The target is a DUF2946 domain-containing protein from Betaproteobacteria.

Target sequence: MDDAVRAALARWPNVPDVYGWLSLDRRGRWRIKGEVVSNAALAAFIGRNYDVDARGCWYFQNGPQRVFVALEYTPWILRLAAPGRLETHTGLPVEHPRRAWLDEEGNLLIDIGNDLGPGGMGLVCDRDLAALIEGLTLADGSAADTETLERILAQGSIPPGVELRLQGFGAPLPVTFASTAEIQRLSGHEP

Starting binder sequence: MNFDDLTEVELTPEELDEYSIKFGNDPDEMWVALMNQRPDGTYAEPKLAKATRLPSGRYHVVIE

Predicted structure:
């Protein structure tokens, strides 16, 4: 949160909240009334002032005004900044990812921990998913093949006797399966 | 437009739409992010401002 924003909030504490203007898509793009924010300085400003309230609702603090974000899925969208290096859509490094899930649509979700401030659920951007899936392994360290992944998605579960891990981020991350509803419940966020 | 040296400015509705991003439906009082353009055409950090509608229909903009 920028110092100027904190000062404005302290000075003007009773500004009404705003809904229905700002959204975050699955590629980590901010959208104002549906239009992508293409200005990098504005996108960075929004991202630096992005936070969550006690209800699990995410917002952009526009000075004293809270502008609540409609989340298409998760509050964090993750990208590969370099091999083995994840960052959020706001440019924050993910230092200690804890575990991951596959969902019913074949997305990869990562618990990014609380090292970046409020904890939250991160969706791997579709553009980087193929690269991250290369690090998906079975218990014996062998790569998880396409047939195994297709079976998991078809069944909505990890088959008995299959243990998945995600390599490339320090200690291997355990990988399980979760529905979209389960992802929301686990993270505590409101869409 | 560059807003670095201003503490306040009066803008038409068209200028406010051109130079700022706003949120919400209140036409009389809003908080905006002024798009702060450098001389070379690139954008510096947005300026926080409060825009208040005047009887004339123009906006008095107070920059934080």
């Amino acid at each position: 949160m920028d110092d100027a924003v904190r000062a404005a909030l302290a000075r003007w504490p009773n500004v009404p909240d705003v809904y229905g203007w700002l959204s975050l898509d699955r590629r980590g793009r901010w959208r104002i009334k549906g239009e992508v924010v293409s200005n990098a300085a504005l996108a960075a400003f929004i991202g630096r002032n992005y936070d969550v309230d006690a209800r699990g609702c995410w917002y952009f603090q526009n000075g004293p005004q809270r502008v609540f974000v409609a989340l298409e899925y998760t509050p964090w969208i993750l990208r590969l900044a370099a091999p083995g290096r994840l960052e959020t859509h706001t440019g924050l490094p993910v230092e200690h990812p804890r575990r991951a899930w596959l969902d019913e649509e074949g997305n990869l979700l990562i618990d990014i921990g609380n090292d970046l401030g409020p904890g939250g659920m991160g969706l791997v951007c579709d553009r980087d998913l193929a690269a991250l899936i290369e690090g998906l392994t079975l218990a014996d360290g062998s790569a998880a093949d396409t047939e195994t992944l297709e079976r998991i998605l078809a069944q909505g579960s990890i088959p008995p006797g299959v243990e998945l891990r995600l390599q490339g981020f320090g200690a291997p991350l355990p990988v399980t399966f979760a529905s979209t509803a389960e992802i929301q419940r686990l993270s505590g966020h409101e869409p | 437009m560059n807003f670095d040296d201003l503490t306040e400015v009066e803008l038409t509705p068209e200028e406010l739409d051109e130079y700022s991003i706003k949120f919400g439906n209140d036409p009389d009082e809003m908080w905006v992010a002024l798009m702060n353009q450098r001389p070379d055409g690139t954008y510096a950090e947005p300026k926080l401002a409060k825009a208040t509608r005047l009887p004339s229909g123009r906006y008095h903009v107070v920059i934080e």

All structures and binding effects described here are computed, and only experiments could confirm them.

## Round 1

Q: What does F23I do to the starting binder?

A: Predicted affinity falls. The binder's F23 sits in a loop, resting against target W21, I32, F60, N62 and V67 and making a backbone hydrogen bond to Q65. The isoleucine variant cannot be placed reliably on the target. A shorter, branched side chain probably fills this largely hydrophobic pocket less well than a flat ring.

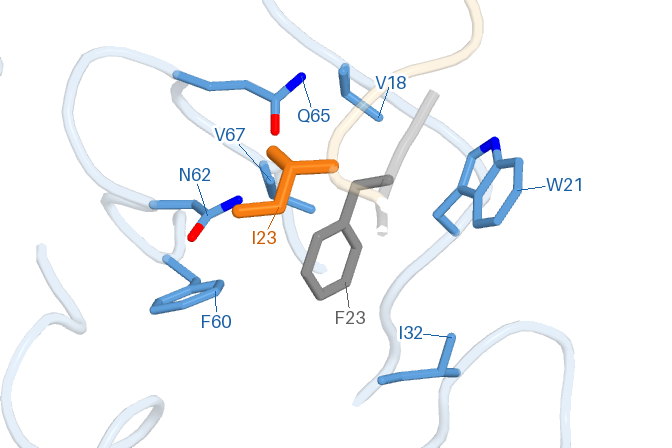
F23I, overlaid on the earlier pose near target W21, I32, F60 and V67, with the old side chain gray, the new one orange and target residues blue. Each close-up shows one of several predicted models, with close polar atoms joined by dashes; the discussion ignores those that don't recur across predictions.

## Round 2

Q: How does the starting binder fare with N25L+V32Q?

A: It is expected to be a weaker binder. Its loop residue N25 only grazes target W21, and V32, in its second strand, only grazes target N62. The variant's placement is uncertain, and these faint contacts neither explain the loss nor single out either edit.

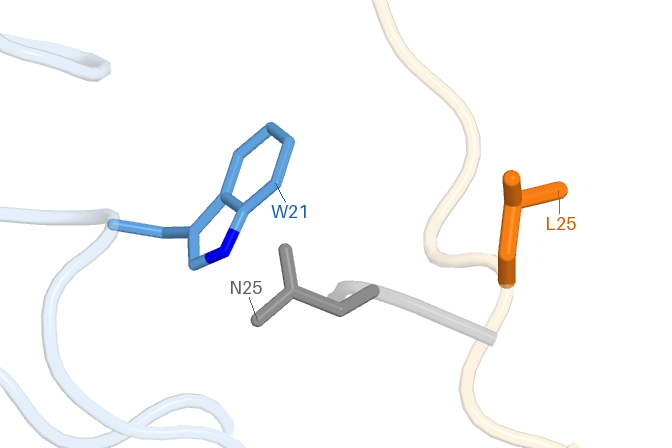
N25L, overlaid on the earlier pose beside target W21.

## Round 3

Q: What follows from F23Y+E45K?

A: Predicted affinity falls, and no dependable binding arrangement emerges. Tyrosine adds a polar hydroxyl to the ring in the pocket. The binder's loop residue E45 lies near the like charge of target D2 but forms a salt bridge with target R48, which lysine cannot make. Either edit could be responsible.

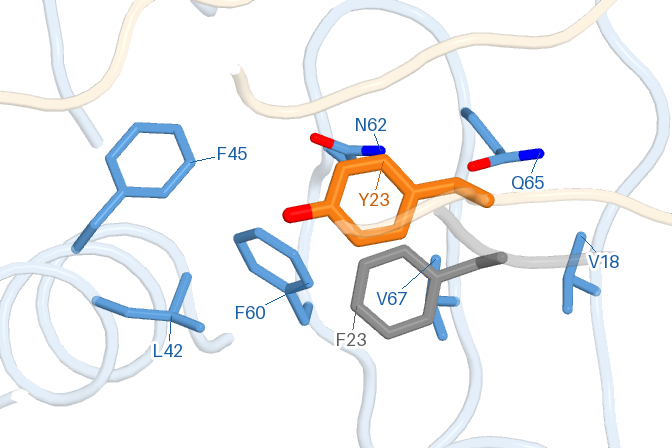
F23Y, overlaid on the earlier pose among target V18, F60, N62 and V67.

## Round 4

Q: Can leucine stand in for phenylalanine, as F23L?

A: The variant is expected to bind more weakly, and where it sits is unclear. Leucine is hydrophobic but lacks the broad aromatic face that meets target W21 and F60, which suggests that the pocket selects for shape too.

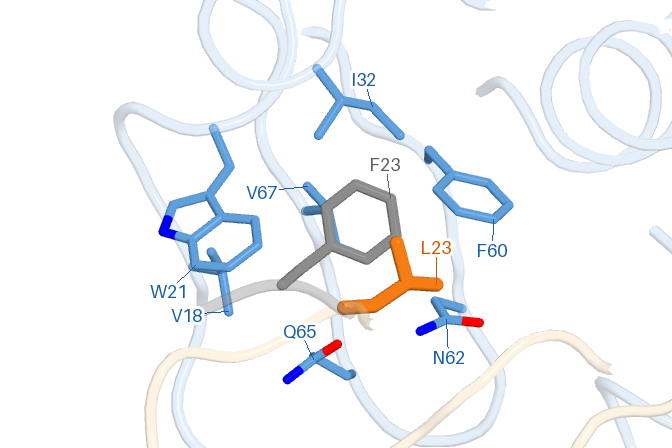
F23L with target W21, I32, F60 and V67.

## Round 5

Q: What is the effect of Y43T?

A: Predicted affinity rises sharply, and this becomes the best design so far. The binder's Y43 leaned on target N39 from a loop, whereas threonine only brushes N39 and A41. Elsewhere, binder I21 gains contact with target I32. Removing a bulky ring may let the binder settle more comfortably, though the contacts alone hardly explain so large a gain.

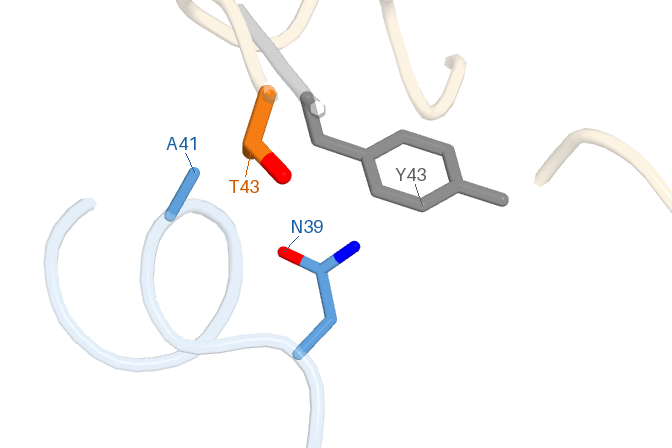
Y43T beside target N39 and A41.

## Round 6

Q: With T43 in place, what does E45R do?

A: Predicted affinity drops steeply. The binder's E45 paired with target R48, and the arginine variant has no trustworthy pose. Swapping an attraction for two positive charges side by side is the likely cause.

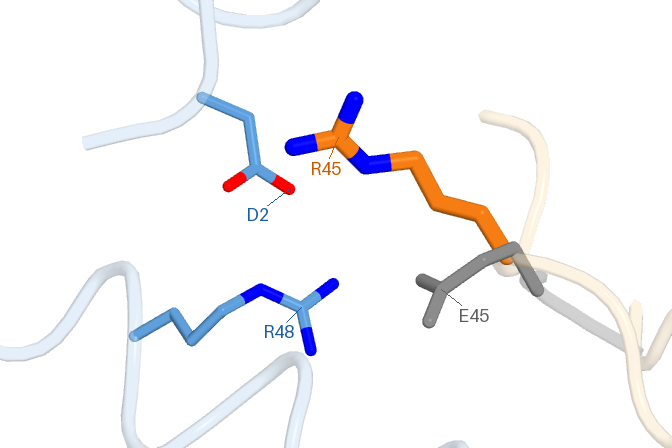
E45R with target D2 and R48.

## Round 7

Q: How does F23E+K50R compare with the best design so far?

A: It is expected to be a much weaker binder, and its position on the target is unresolved. Binder F23 was nestled among target W21, L22, I32, F60 and V67, where burying a charged glutamate should be costly. K50, in the binder's third strand, only skimmed target W12. F23E is the likelier culprit, but the edits are not separated here.

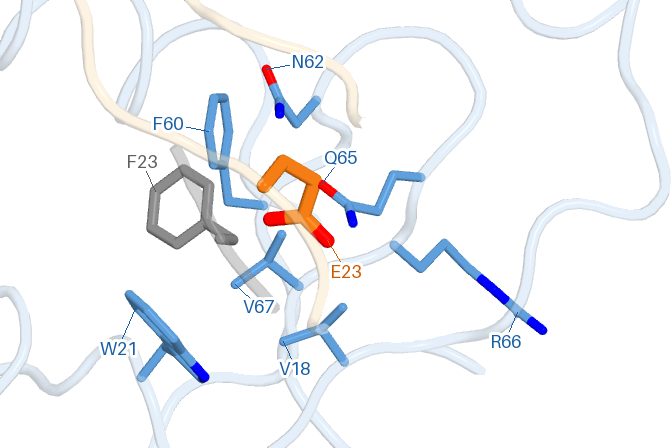
F23E, overlaid on the earlier pose among target W21, F60, N62 and V67.

## Round 8

Q: What does a longer side chain bring in A44M?

A: Predicted affinity is essentially unchanged, so A44 stays. At this binder loop position, alanine and methionine alike make only glancing contact with target A41. The extra length apparently finds nothing to fill.

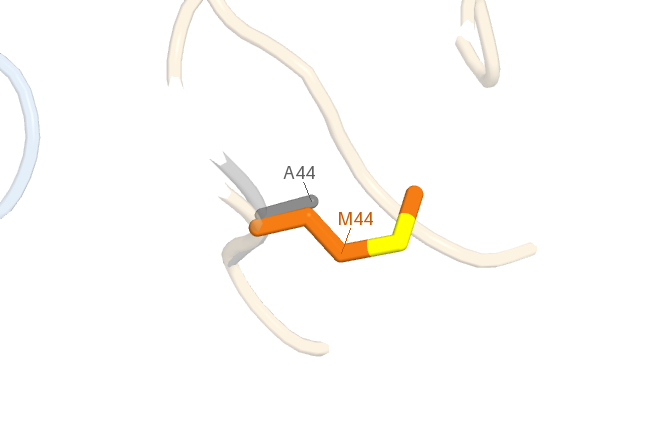
A44M, with no target residue close enough to be drawn.

## Round 9

Q: What happens with K22R+M35L?

A: The result is expected to be a stronger binder, and both edits join T43 in the best design so far. Both lie in binder loops. R22 keeps the positive charge and, like the lysine, just reaches target W21. M35 rested against target L42, while L35 only brushes N39 and L42, and binder I21 loses its contact with target I32. These changes do not explain the gain, and neither edit can be credited alone.

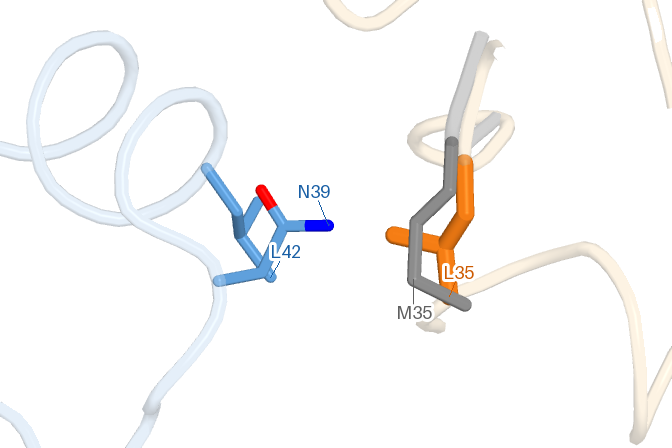
M35L near target N39 and L42.

## Round 10

Q: What does E45R do now that R22 and L35 are present?

A: Predicted affinity falls a long way. This time the model shows the binder's R45 close to target R48, with like charges where the salt bridge was. That supports the repulsion inferred in round 6, and nearby target D2 apparently cannot compensate.

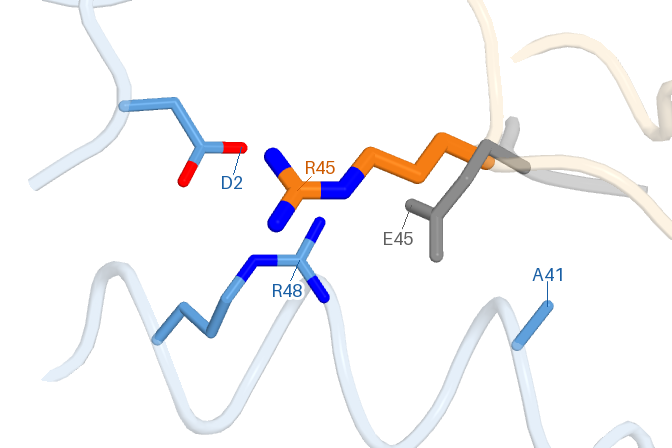
E45R with target D2, A41 and R48.

## Round 11

Q: And how does F23I fare in this version of the binder?

A: It is expected to bind far more weakly. Isoleucine keeps target W21, V67 and the backbone hydrogen bond to Q65, but no longer reaches I32, F60 or N62. Binder W31 also loses its backbone hydrogen bond to target N62. New contacts form, from binder I21, N25 and W31 to target I32, W21 and Q65 respectively, yet they seem unable to make up for a partly filled pocket.

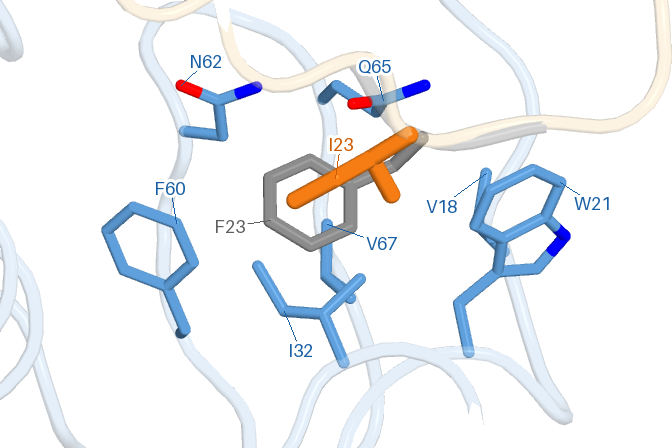
F23I among target W21, I32, F60, N62 and V67.

## Round 12

Q: What comes of A33I?

A: Predicted affinity climbs markedly, and I33 is carried into the best design so far. In the binder's second strand, A33 scarcely reached target L42 and F45. Isoleucine fits against both, as well as F60 and N62, and binder L48 gains contact with target N62. The larger side chain, well suited to a strand, probably fills hydrophobic space that alanine left empty.

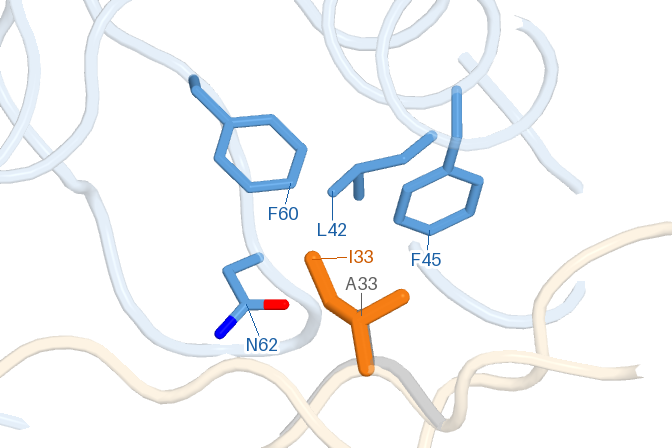
A33I with target L42, F45, F60 and N62.

## Round 13

Q: How does the I33 design respond to F23T?

A: Its predicted affinity falls heavily. Threonine touches target W21 and N62 and hydrogen-bonds to N62 and Q65, but gives up I32, F60 and V67. Binder W31 loses its backbone bond to target N62, while binder I21 and R22 pick up target W21, and binder E64 meets target W12. The added contacts appear to be a poor trade for burying the ring.

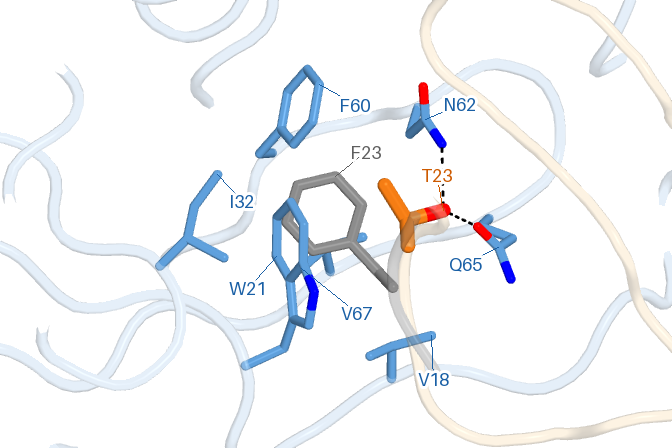
F23T among target W21, F60, N62, Q65 and V67.

## Round 14

Q: What does V32P do in the binder's second strand?

A: Predicted affinity holds about level, and V32 is retained. Valine only grazed target N62, and proline has no consistent contact. Binder F23 and L48 lose touch with target N62, while binder W31 gains target Q65, and L48 gains target A4 and F45. Proline often disrupts strands, but here the shifts seem to balance out.

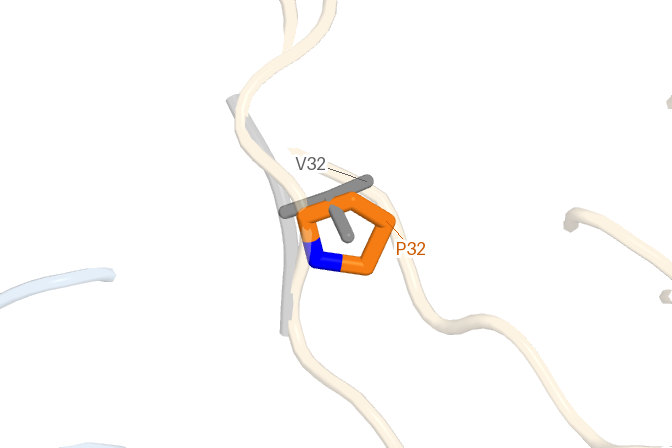
V32P, with no target residue near enough to be shown.

## Round 15

Q: What about the neighbouring position, with W31Q?

A: A much weaker binder is expected. Binder W31 lay against target A8, W12 and P64, with a backbone hydrogen bond to N62. The variant adopts a different pose, in which Q31 merely skims target N39 and A41. The large indole ring probably helps fix the binder's orientation in a way that flexible, polar glutamine cannot.

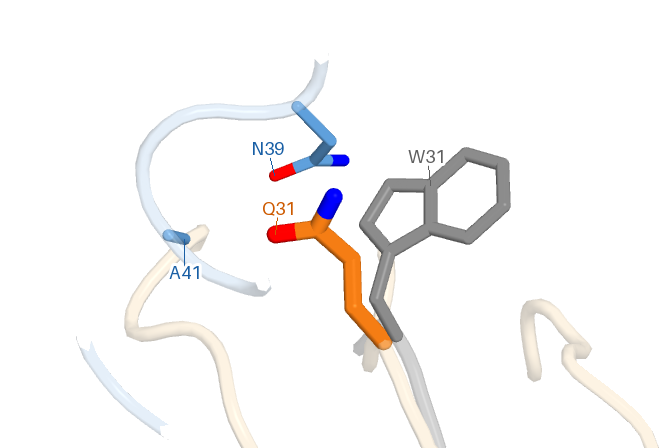
W31Q near target N39 and A41, with the old binder overlaid on the new pose.

## Round 16

Q: What is the outcome of F23Y+L48F?

A: Predicted affinity declines sharply. Binder Y23 keeps target W21, N62 and V67, adds V18 and hydrogen-bonds to N62, but loses I32, F60 and the backbone bond to Q65. In the binder's third strand, L48 touched target V5, N62 and G63, whereas F48 keeps only G63. Binder I21 loses target L42 and W31 loses its bond to target N62, although binder E64 gains target W12. Both new side chains may be too bulky for their sites, but the blame cannot be divided.

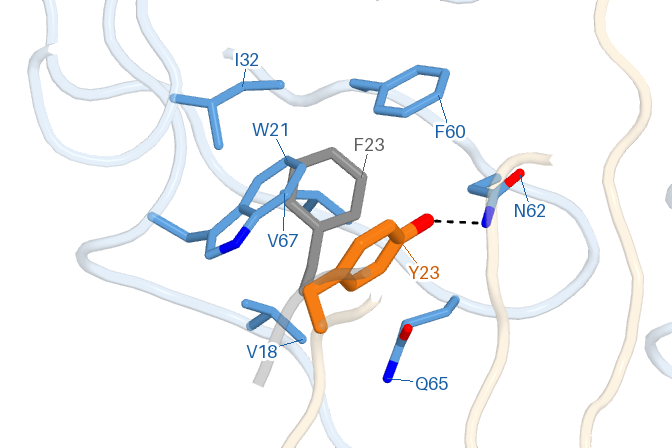
F23Y among target V18, W21, I32, F60, N62 and V67.

## What the predictions favor

The best design overall comes from round 12 and carries K22R+A33I+M35L+Y43T. It is expected to be a much stronger binder than the start, and its interface is modelled with confidence.

Final binder sequence: MNFDDLTEVELTPEELDEYSIRFGNDPDEMWVILLNQRPDGTTAEPKLAKATRLPSGRYHVVIE

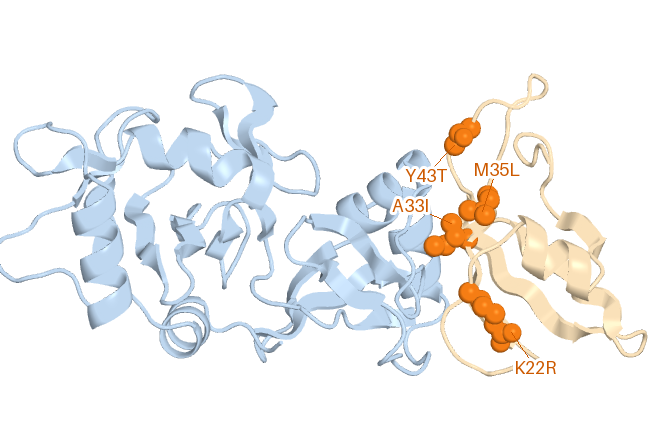
The final complex, with the target pale blue, the binder pale orange and the side chains that differ from the start as orange spheres.

The predictions favor a hydrophobic core with phenylalanine at binder position 23, in the pocket of target W21, I32, F60 and V67. Isoleucine at binder 33 covers target L42, F45 and F60, and tryptophan at 31 meets target A8, W12 and P64. Backbone hydrogen bonds from binder F23 and W31 to target Q65 and N62 accompany this packing.

Around the core, the models prefer glutamate at binder 45, facing target R48, and small threonine over tyrosine at binder 43. R22 and L35 are favored as a pair, and leucine at 48 is worth keeping, though it was never changed alone. Binder I21, P46 and E64 also contact the target, E64 through a salt bridge to R11, but remain untested.

The predictions argue against smaller or more polar residues at binder 23, glutamine at 31 and a positive charge at 45. Proline at 32 and methionine at 44 are tolerated, with no predicted gain.